# Tuning a helical minibinder against Mini-ribonuclease 3

The target is Mini-ribonuclease 3 from Veillonellaceae, or possibly one domain of it. The site is a mostly helical surface with a hydrophobic middle and polar or charged residues around the rim.

Target sequence: MEFKRVLFLKKQMAQKLGRGSPELGEQDIFAMDALTLAYIGDVCWSFFVRKALIDTGIYNVQILNSLASEMVSARQQSRILFEIKELLSDRELKVCKRARNTHSTVPKSATVEEYRESTAFEGLLGYLYLSRQKERLDFLMGRGLSYLAREFHDE

Starting binder, 63 residues: RRYDSWYEDFYALVYILLRRLAREGKLKRMSPEGREAFERFDSAFREYESTGDFDAFLAKLRR

Predicted complex (target, then binder):
């Protein structure tokens, strides 16, 4: 597939997602399939991390990829969720619980517990994103980065 | 206000991970541009550790 065609398709998809999506209420999103919430939450976290990396002025893809892979792993997402759990509302905790209990194929690079917790983290982020809770989403993701900084410092 | 609460912590995280890349020998596998980007960040952050001046650190990175 030609590079220009790929860019065109990505632009079309972004337009459809922003324009053609049915308007969902918070209750519909709360009840949404947990793996679907984690599907978009994965993107939310990766985008937040990668945007923050670009903001540091490092314009080298090899370094950016290496740093991003260290921050977006299931292991790190699991650690972040454990740390921010006390900040979560009852409704947010229920989203995490449902995502944690879902059945899925576990990646070889993670324990079952790390994977379940990372799915819960991503499910939480997906829920906040789709329900348009941007300030809350950014707050929790920022706390996640601060936690990682402290954990890596102590290693 | 000027920075989100996680912002300074994130730069420290980046520094720690860059040092890990160096310890693991992965820096030698990078392009000359990659090694230069590493050295620029590393030098600026070491100075920041000494001075405590985060604004000066950011100014050096963004030039």
């Amino acid at each position: 597939m030609e590079f220009k065609r790929v860019l065109f398709l990505k632009k079309q998809m972004a337009q459809k997602l922003g324009r053609g999506s049915p308007e969902l209420g918070e209750q519909d999103i709360f009840a949404m399939d947990a793996l679907t919430l984690a599907y978009i939450g994965d993107v939310c976290w990766s985008f937040f991390v990668r945007k923050a990396l670009i903001d540091t002025g490092i314009y080298n893809v090899q370094i950016l990829n290496s740093l991003a892979s260290e921050m977006v792993s299931a292991r790190q997402q699991s650690r972040i969720l454990f740390e921010i759990k006390e900040l979560l509302s009852d409704r947010e905790l229920k989203v995490c619980k449902r995502a944690r209990n879902t059945h899925s194929t576990v990646p070889k690079s993670a324990t079952v517990e790390e994977y379940r917790e990372s799915t819960a983290f991503e499910g939480l982020l997906g829920y906040l994103y789709l329900s348009r809770q941007k300030e809350r989403l950014d707050f929790l993701m920022g706390r996640g980065l601060s936690y990682l900084a402290r954990e890596f410092h102590d290693e | 206000r000027r920075y989100d609460s996680w912002y300074e912590d994130f730069y420290a995280l980046v520094y720690i991970l860059l040092r890990r890349l160096a310890r693991e020998g992965k820096l030698k596998r990078m392009s000359p541009e990659g090694r230069e980007a590493f050295e620029r960040f590393d030098s600026a952050f070491r100075e920041y550790e000494s001075t405590g001046d985060f604004d000066a650190f950011l100014a050096k990175l963004r030039r």

All structures and binding outcomes here are computed, and none has been checked by experiment.

In the starting model, binder helix 1 does most of the packing. Its F10, L13 and L17 all reach target M71, while its R20 forms salt bridges with target E70 and E155. Farther along the binder, M30 meets target Q62 and I63, and F41 meets target I58. Each variant is made from the template, meaning the best design so far, and compared with it.

## 1. E33→R

Given E33→R, the variant is expected to bind about as well as the template. In binder helix 3, E33 only grazes target N60, and the arginine finds no lasting partner. Such a marginal contact may explain why reversing the charge matters so little. E33 stays.

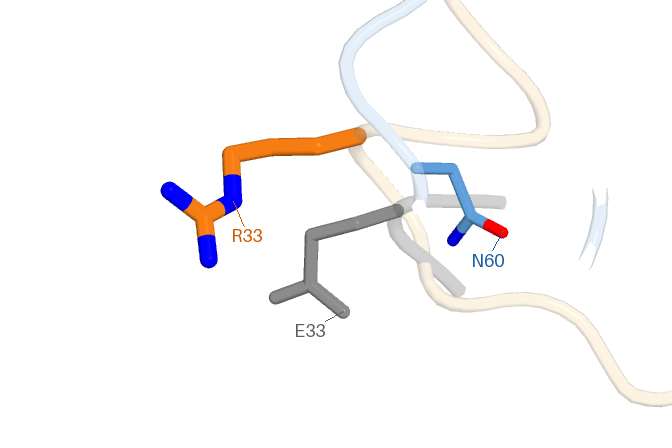
E33→R beside target N60, with the old side chain in gray, the new one in orange and target residues in blue. Here and below, any dashes link polar atoms that lie close in one sampled model; the discussion ignores those that don't recur across predictions.

## 2. D9→L, I16→Y and L17→Y

Following D9→L, I16→Y and L17→Y, predicted binding is far weaker. All three sit in helix 1, where D9 hydrogen-bonds to target S146, I16 rests on target F152 and H153, and L17 fits among target L67, E70, M71 and F152.

The variant cannot be placed reliably, so its new contacts are unknown. A bulky tyrosine with a polar tip could crowd the space that L17 fills, but no single mutation can be blamed. None is kept.

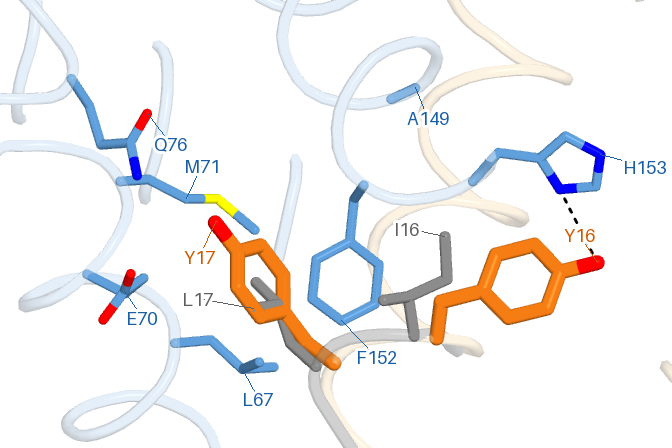
L17→Y and I16→Y, with target residues including L67, E70, M71, F152 and H153.

## 3. W6→F, I16→R and E49→Q

Introducing W6→F, I16→R and E49→Q is predicted to raise binding. In helix 1, W6 lies against target F48, A52, G142 and L145, whereas the smaller F6 sits on target L145 and S146. R16 only brushes target F152, giving up the isoleucine's packing. Position 49, in helix 3, has no stable contact either way.

Elsewhere, binder R20 gains a salt bridge to target D154, binder D9 moves from target S146 to A149, and binder Y11 loses its hydrogen bond to the backbone of target D55. This variant alone cannot assign the credit. All three mutations enter the template.

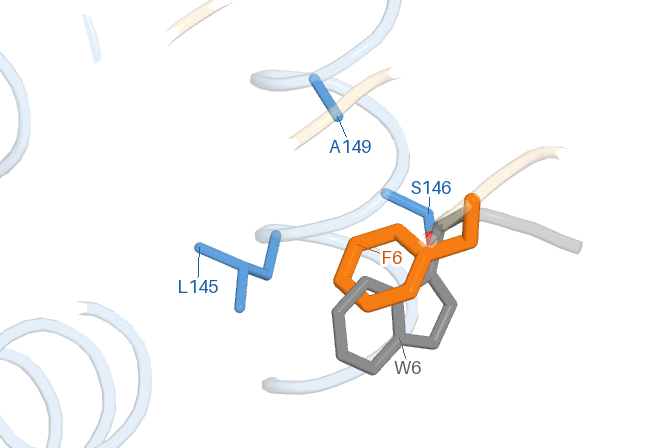
W6→F near target L145, S146 and A149, with the old binder laid onto the new pose.

## 4. R16→I

Given R16→I, the variant is expected to fall short of the template. Isoleucine restores packing on target F152, and binder Y11, L13 and L18 pick up contacts too. However, binder F6 loses target L145, and the salt bridge from binder R20 to target D154 disappears.

This reversion isolates position 16 and shows that arginine contributes, perhaps because positive charge suits the target's acidic tail. R16 stays.

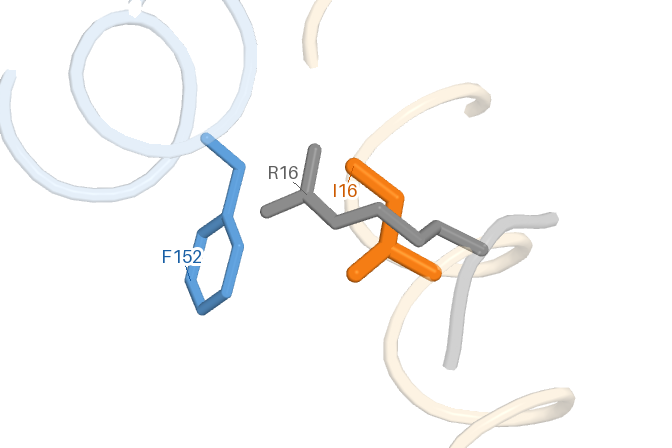
R16→I beside target F152.

## 5. V14→F and R29→T

Following V14→F and R29→T, modelled binding is much weaker. V14, in helix 1, lightly touches target L53, T56, I58, L67 and M71, while R29, in helix 2, just reaches target Q62. No trustworthy pose emerges for the variant.

Light contacts can suggest room to spare, but a valine with neighbours all around may have no space to grow into an aromatic ring. That remains an inference, since two residues change together. The template is unchanged.

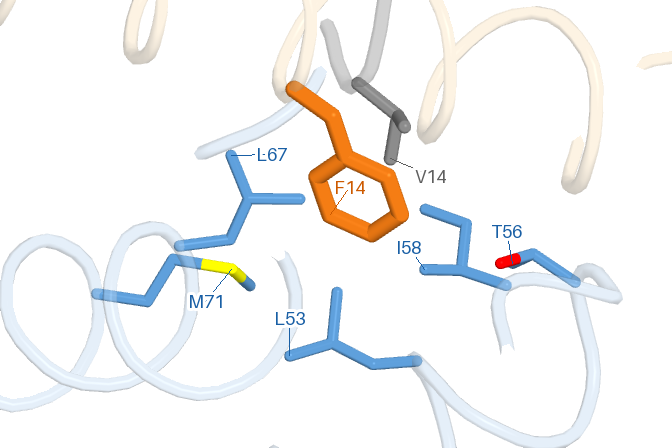
V14→F among target L53, T56, I58, L67 and M71.

## 6. F6→I, L17→F and R20→H

Introducing F6→I, L17→F and R20→H is predicted to lower binding sharply. In the template, F6 covers target L145 and S146, L17 contacts target L67, E70 and F152, and R20 pairs with target E70 and D154.

The variant's placement is too uncertain to read contacts from. Histidine, shorter and mostly neutral, is unlikely to replace those salt bridges, and position 17 again receives an aromatic ring. Either could hurt, as could losing the ring at position 6. All three are dropped.

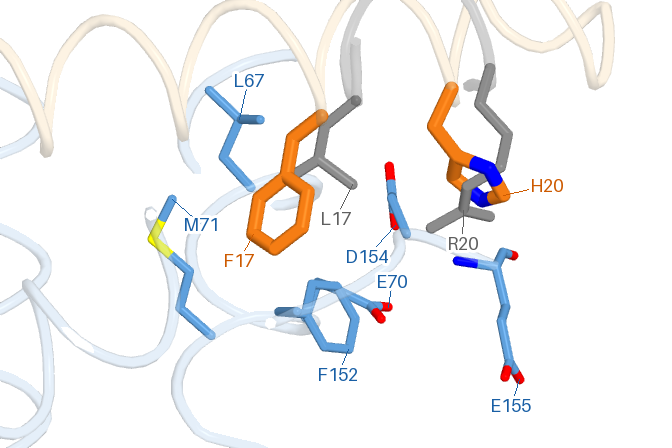
L17→F and R20→H with target L67, E70, M71, F152, D154 and E155.

## 7. S31→G

Given S31→G, the variant is expected to surpass the template. S31, in the loop between binder helices 2 and 3, hydrogen-bonds to target N60. Glycine has no steady contact of its own, yet binder L18 now packs against target I63, and binder M30 against target Q62.

Glycine allows backbone angles that serine disfavors, so the turn may relax and let nearby hydrophobic residues settle. G31 is carried forward.

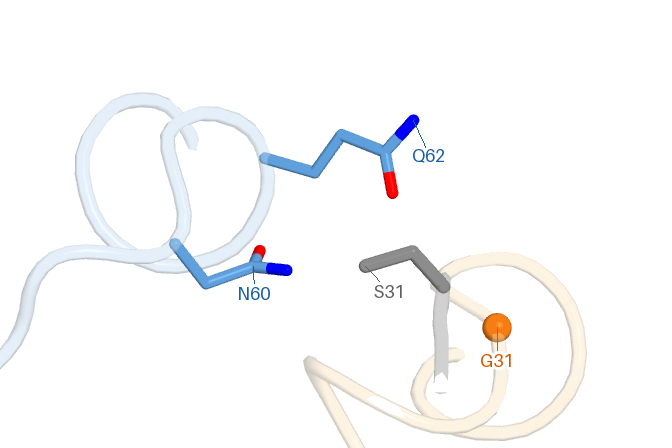
S31→G near target N60 and Q62.

## 8. F6→W

Following F6→W, the binder is predicted to bind about as strongly as before. F6 touches target L145, S146 and A149, while tryptophan keeps only S146, and binder F10 also loses target A149. Either aromatic seems acceptable, which suggests that W6→F was not the main source of the gain in variant 3. F6 stays.

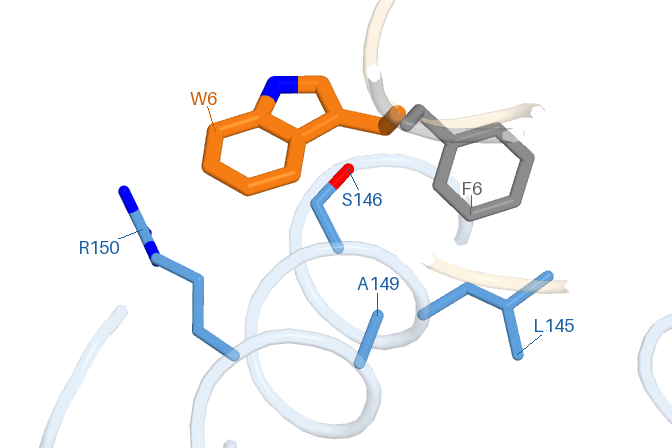
F6→W with target L145, S146, A149 and R150.

## 9. G34→S

Introducing G34→S leaves predicted binding about where it was. In helix 3, G34 scarcely reaches target N60 and I63. Serine hydrogen-bonds to the first and packs against the second, and binder R16 gains a salt bridge to target D154.

Meanwhile, binder M30 loses target I63. That loss, or the cost of stripping water from a hydroxyl, may offset the gains. The template keeps G34.

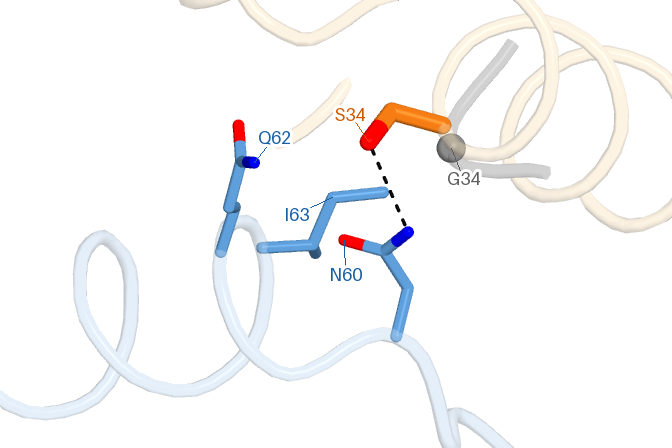
G34→S near target N60, Q62 and I63.

## 10. D9→V and R29→S

Given D9→V and R29→S, the variant is expected to bind less well than the template. Valine keeps the aspartate's contact with target A149 and adds target R150, while position 29 skims target Q62 either way. Binder L17 also gains target M71.

The added packing does not explain the decline. Removing a negative charge near target R150 might, though the two mutations are not separated. Neither is kept.

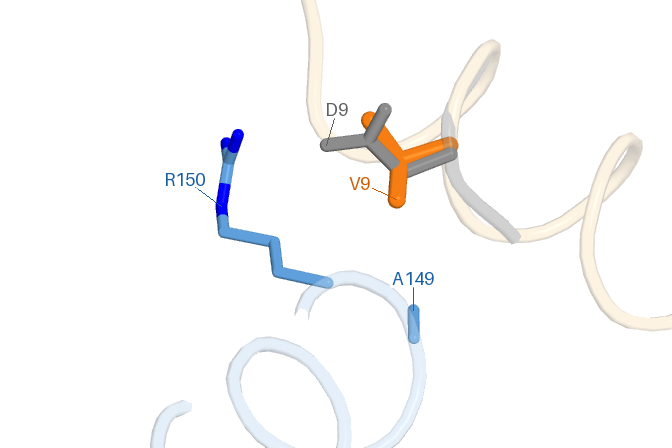
D9→V beside target A149 and R150.

## 11. R16→A

Following R16→A, computed binding is weaker. R16 makes only glancing contact with target A149, F152 and H153, whereas alanine packs against F152. Binder L17 gains target M71, and binder F10 loses target A149.

Both alanine and isoleucine therefore pack here and still trail arginine, which points to charge or reach as the useful property. R16 stays.

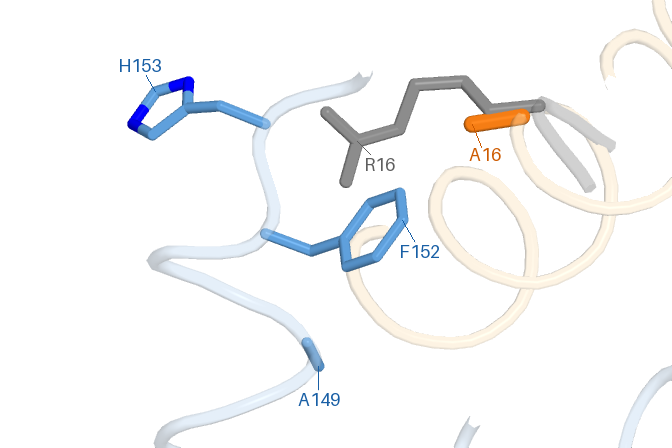
R16→A with target A149, F152 and H153.

## 12. G34→A

Introducing G34→A is predicted to strengthen binding. The new methyl group turns a faint contact with target I63 into proper packing. Binder D9 also gains target R150, and binder L18 gains target I58.

Alanine favors a helix more than glycine or serine does, and it meets the isoleucine without bringing a hydroxyl along. Either feature could explain why it helps where serine does not. A34 joins the template.

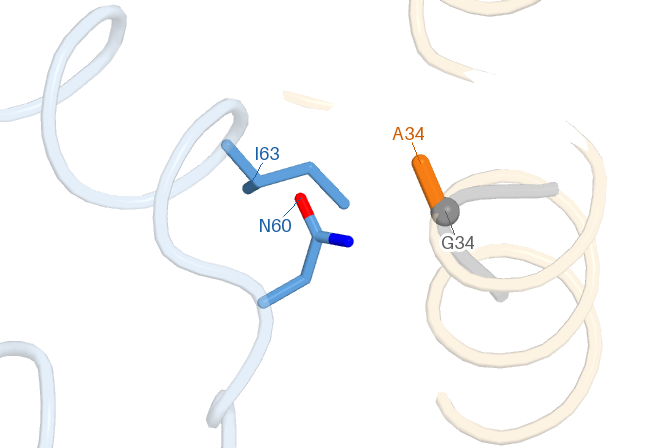
G34→A beside target N60 and I63.

## 13. E33→D and F57→L

Given E33→D and F57→L, the variant is expected to outperform the template. Binder position 33 grazes target N60 before and after, and binder position 57, in helix 4, has no persistent target contact with either side chain.

The new interaction is elsewhere, a hydrogen bond from binder R62 to the backbone of target D55. The smaller leucine might shift helix 4, but the contacts do not establish which mutation matters. Both are carried forward.

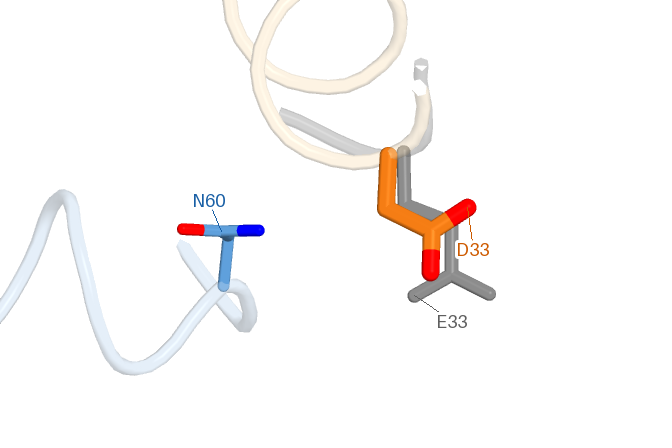
E33→D beside target N60.

## 14. R29→A

Following R29→A, predicted binding is essentially unchanged. Neither residue holds a target contact from helix 2, although binder D33 gains a hydrogen bond to target N60. This tolerance hints that V14→F and D9→V were the costly mutations in variants 5 and 10, albeit on earlier templates. R29 stays.

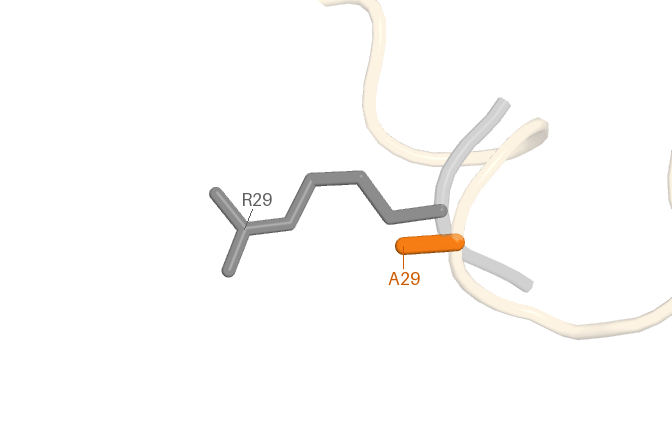
R29→A, with no target residue close enough to draw.

## 15. A22→N

Introducing A22→N is expected to leave binding intact. This helix 1 position does not engage the target as alanine or asparagine. The backbone of binder M30 gains a hydrogen bond to target N60, without evident benefit. A22 stays.

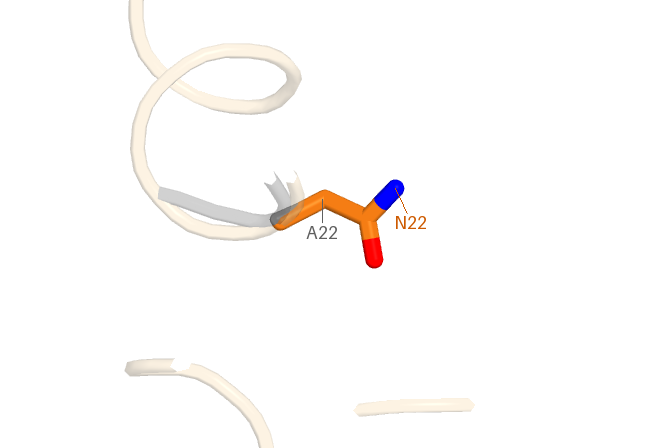
A22→N, with no target residue within drawing range.

## 16. Y11→S, L21→S and F41→Q

Given Y11→S, L21→S and F41→Q, the variant is expected to fall far short of the template. In helix 1, S11 hardly reaches target T56, where the tyrosine rested, and S21 loses the leucine's packing on target S66 and L67. In helix 3, Q41 still meets target I58, but with a polar side chain.

Binder L18, L27 and R40 also lose contacts, while binder V14, L58 and R62 gain some. Reduced hydrophobic coverage is the likely cause, though each mutation's share is unknown. The template stands.

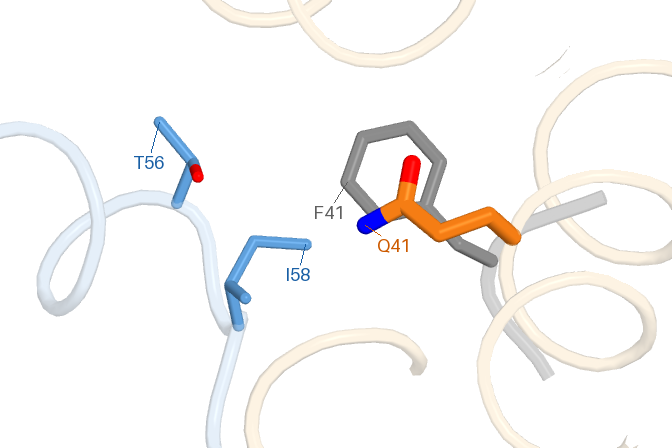
F41→Q near target T56 and I58.

## 17. L58→V

Following L58→V, the binder is modelled to bind about as strongly as before. Neither side chain makes steady target contact from helix 4, which may be why the smaller one is tolerated. Binder F41 adds packing on target T56 to no clear effect. The template keeps L58.

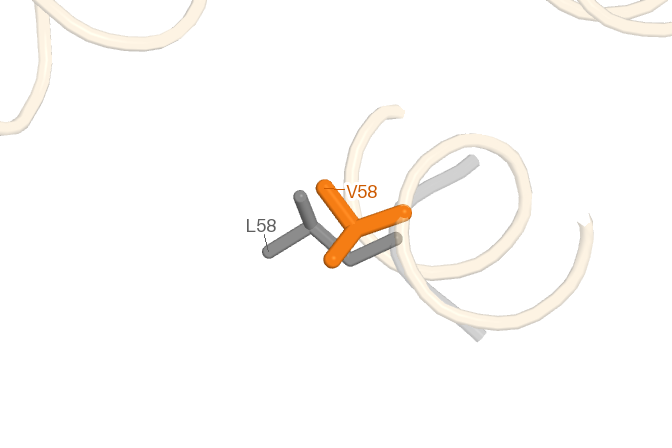
Binder L58→V, with no target residue near enough to show.

## 18. S43→A

Introducing S43→A leaves predicted binding much the same. This helix 3 position has no lasting target contact in either form, though binder D33 gains a hydrogen bond to target N60. Unlike at position 34, alanine here adds no packing against the target. S43 stays.

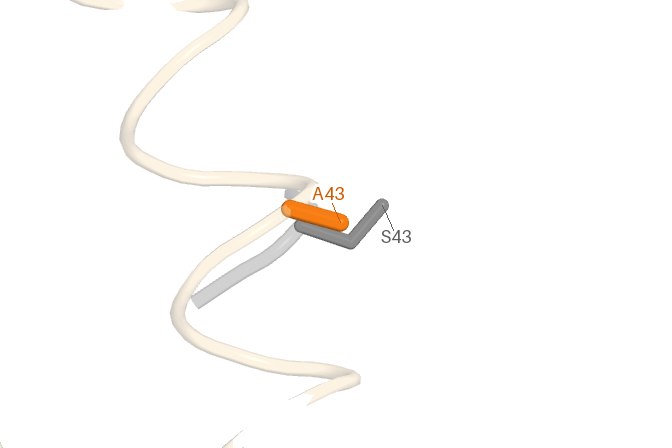
S43→A, with no target residue close enough to appear.

## 19. K28→D

Given K28→D, the variant is expected to roughly equal the template. Neither charge finds a target partner from this helix 2 position. Binder D33 and the backbone of binder M30 both gain hydrogen bonds to target N60, again with no clear payoff. K28 stays.

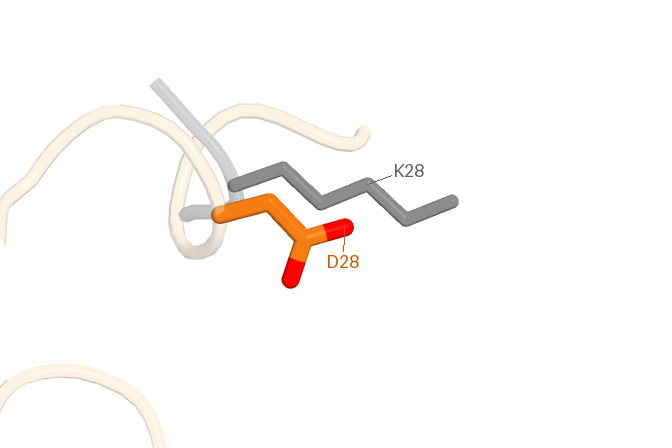
K28→D, with no target residue near enough to draw.

## What this target wants from a binder

The best design is variant 13, which carries W6→F, I16→R, S31→G, E33→D, G34→A, E49→Q and F57→L. It is predicted to bind far better than the starting design, and its interface is modelled with confidence.

Final sequence: RRYDSFYEDFYALVYRLLRRLAREGKLKRMGPDAREAFERFDSAFREYQSTGDFDALLAKLRR

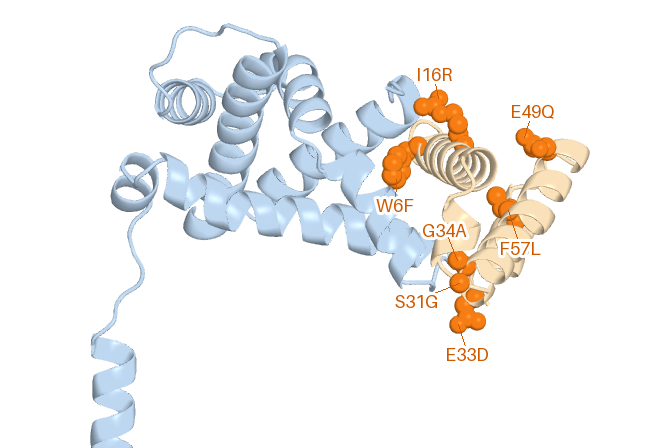
The final complex, with the target in pale blue, the binder in pale orange and side chains that differ from the start as orange spheres.

The predictions favor a hydrophobic face on helix 1. Binder F10 sits among target A52, L53, T56, M71, L145 and A149, with Y11 and an aromatic at position 6 alongside it. Binder L13, L17, L18 and L21 extend that face across target F152, M71, L67 and I63.

At the rim, they favor arginine at binder positions 16 and 20. In the final model both pair with target D154, R20 also pairs with target E70, and R16 hydrogen-bonds to the backbone of target F152. Only position 16 has support from single mutations.

Around target I63, they favor glycine in the binder's turn at 31 and alanine at 34, with binder L27 and M30 completing the packing. Binder F41 covers target I58, while binder R40 and R62 hydrogen-bond to the backbones of target G57 and D55, respectively.

The predictions argue against swapping R16 for alanine or isoleucine. Less certainly, because the mutations came in groups, they disfavor aromatics at binder positions 14 and 17, hydrophobic replacements for D9, histidine at 20, and small or polar replacements at 11, 21 and 41. Extra hydrogen bonds to target N60 bring no clear predicted gain, nor do the single mutations tried at binder positions 22, 28, 29, 43 and 58.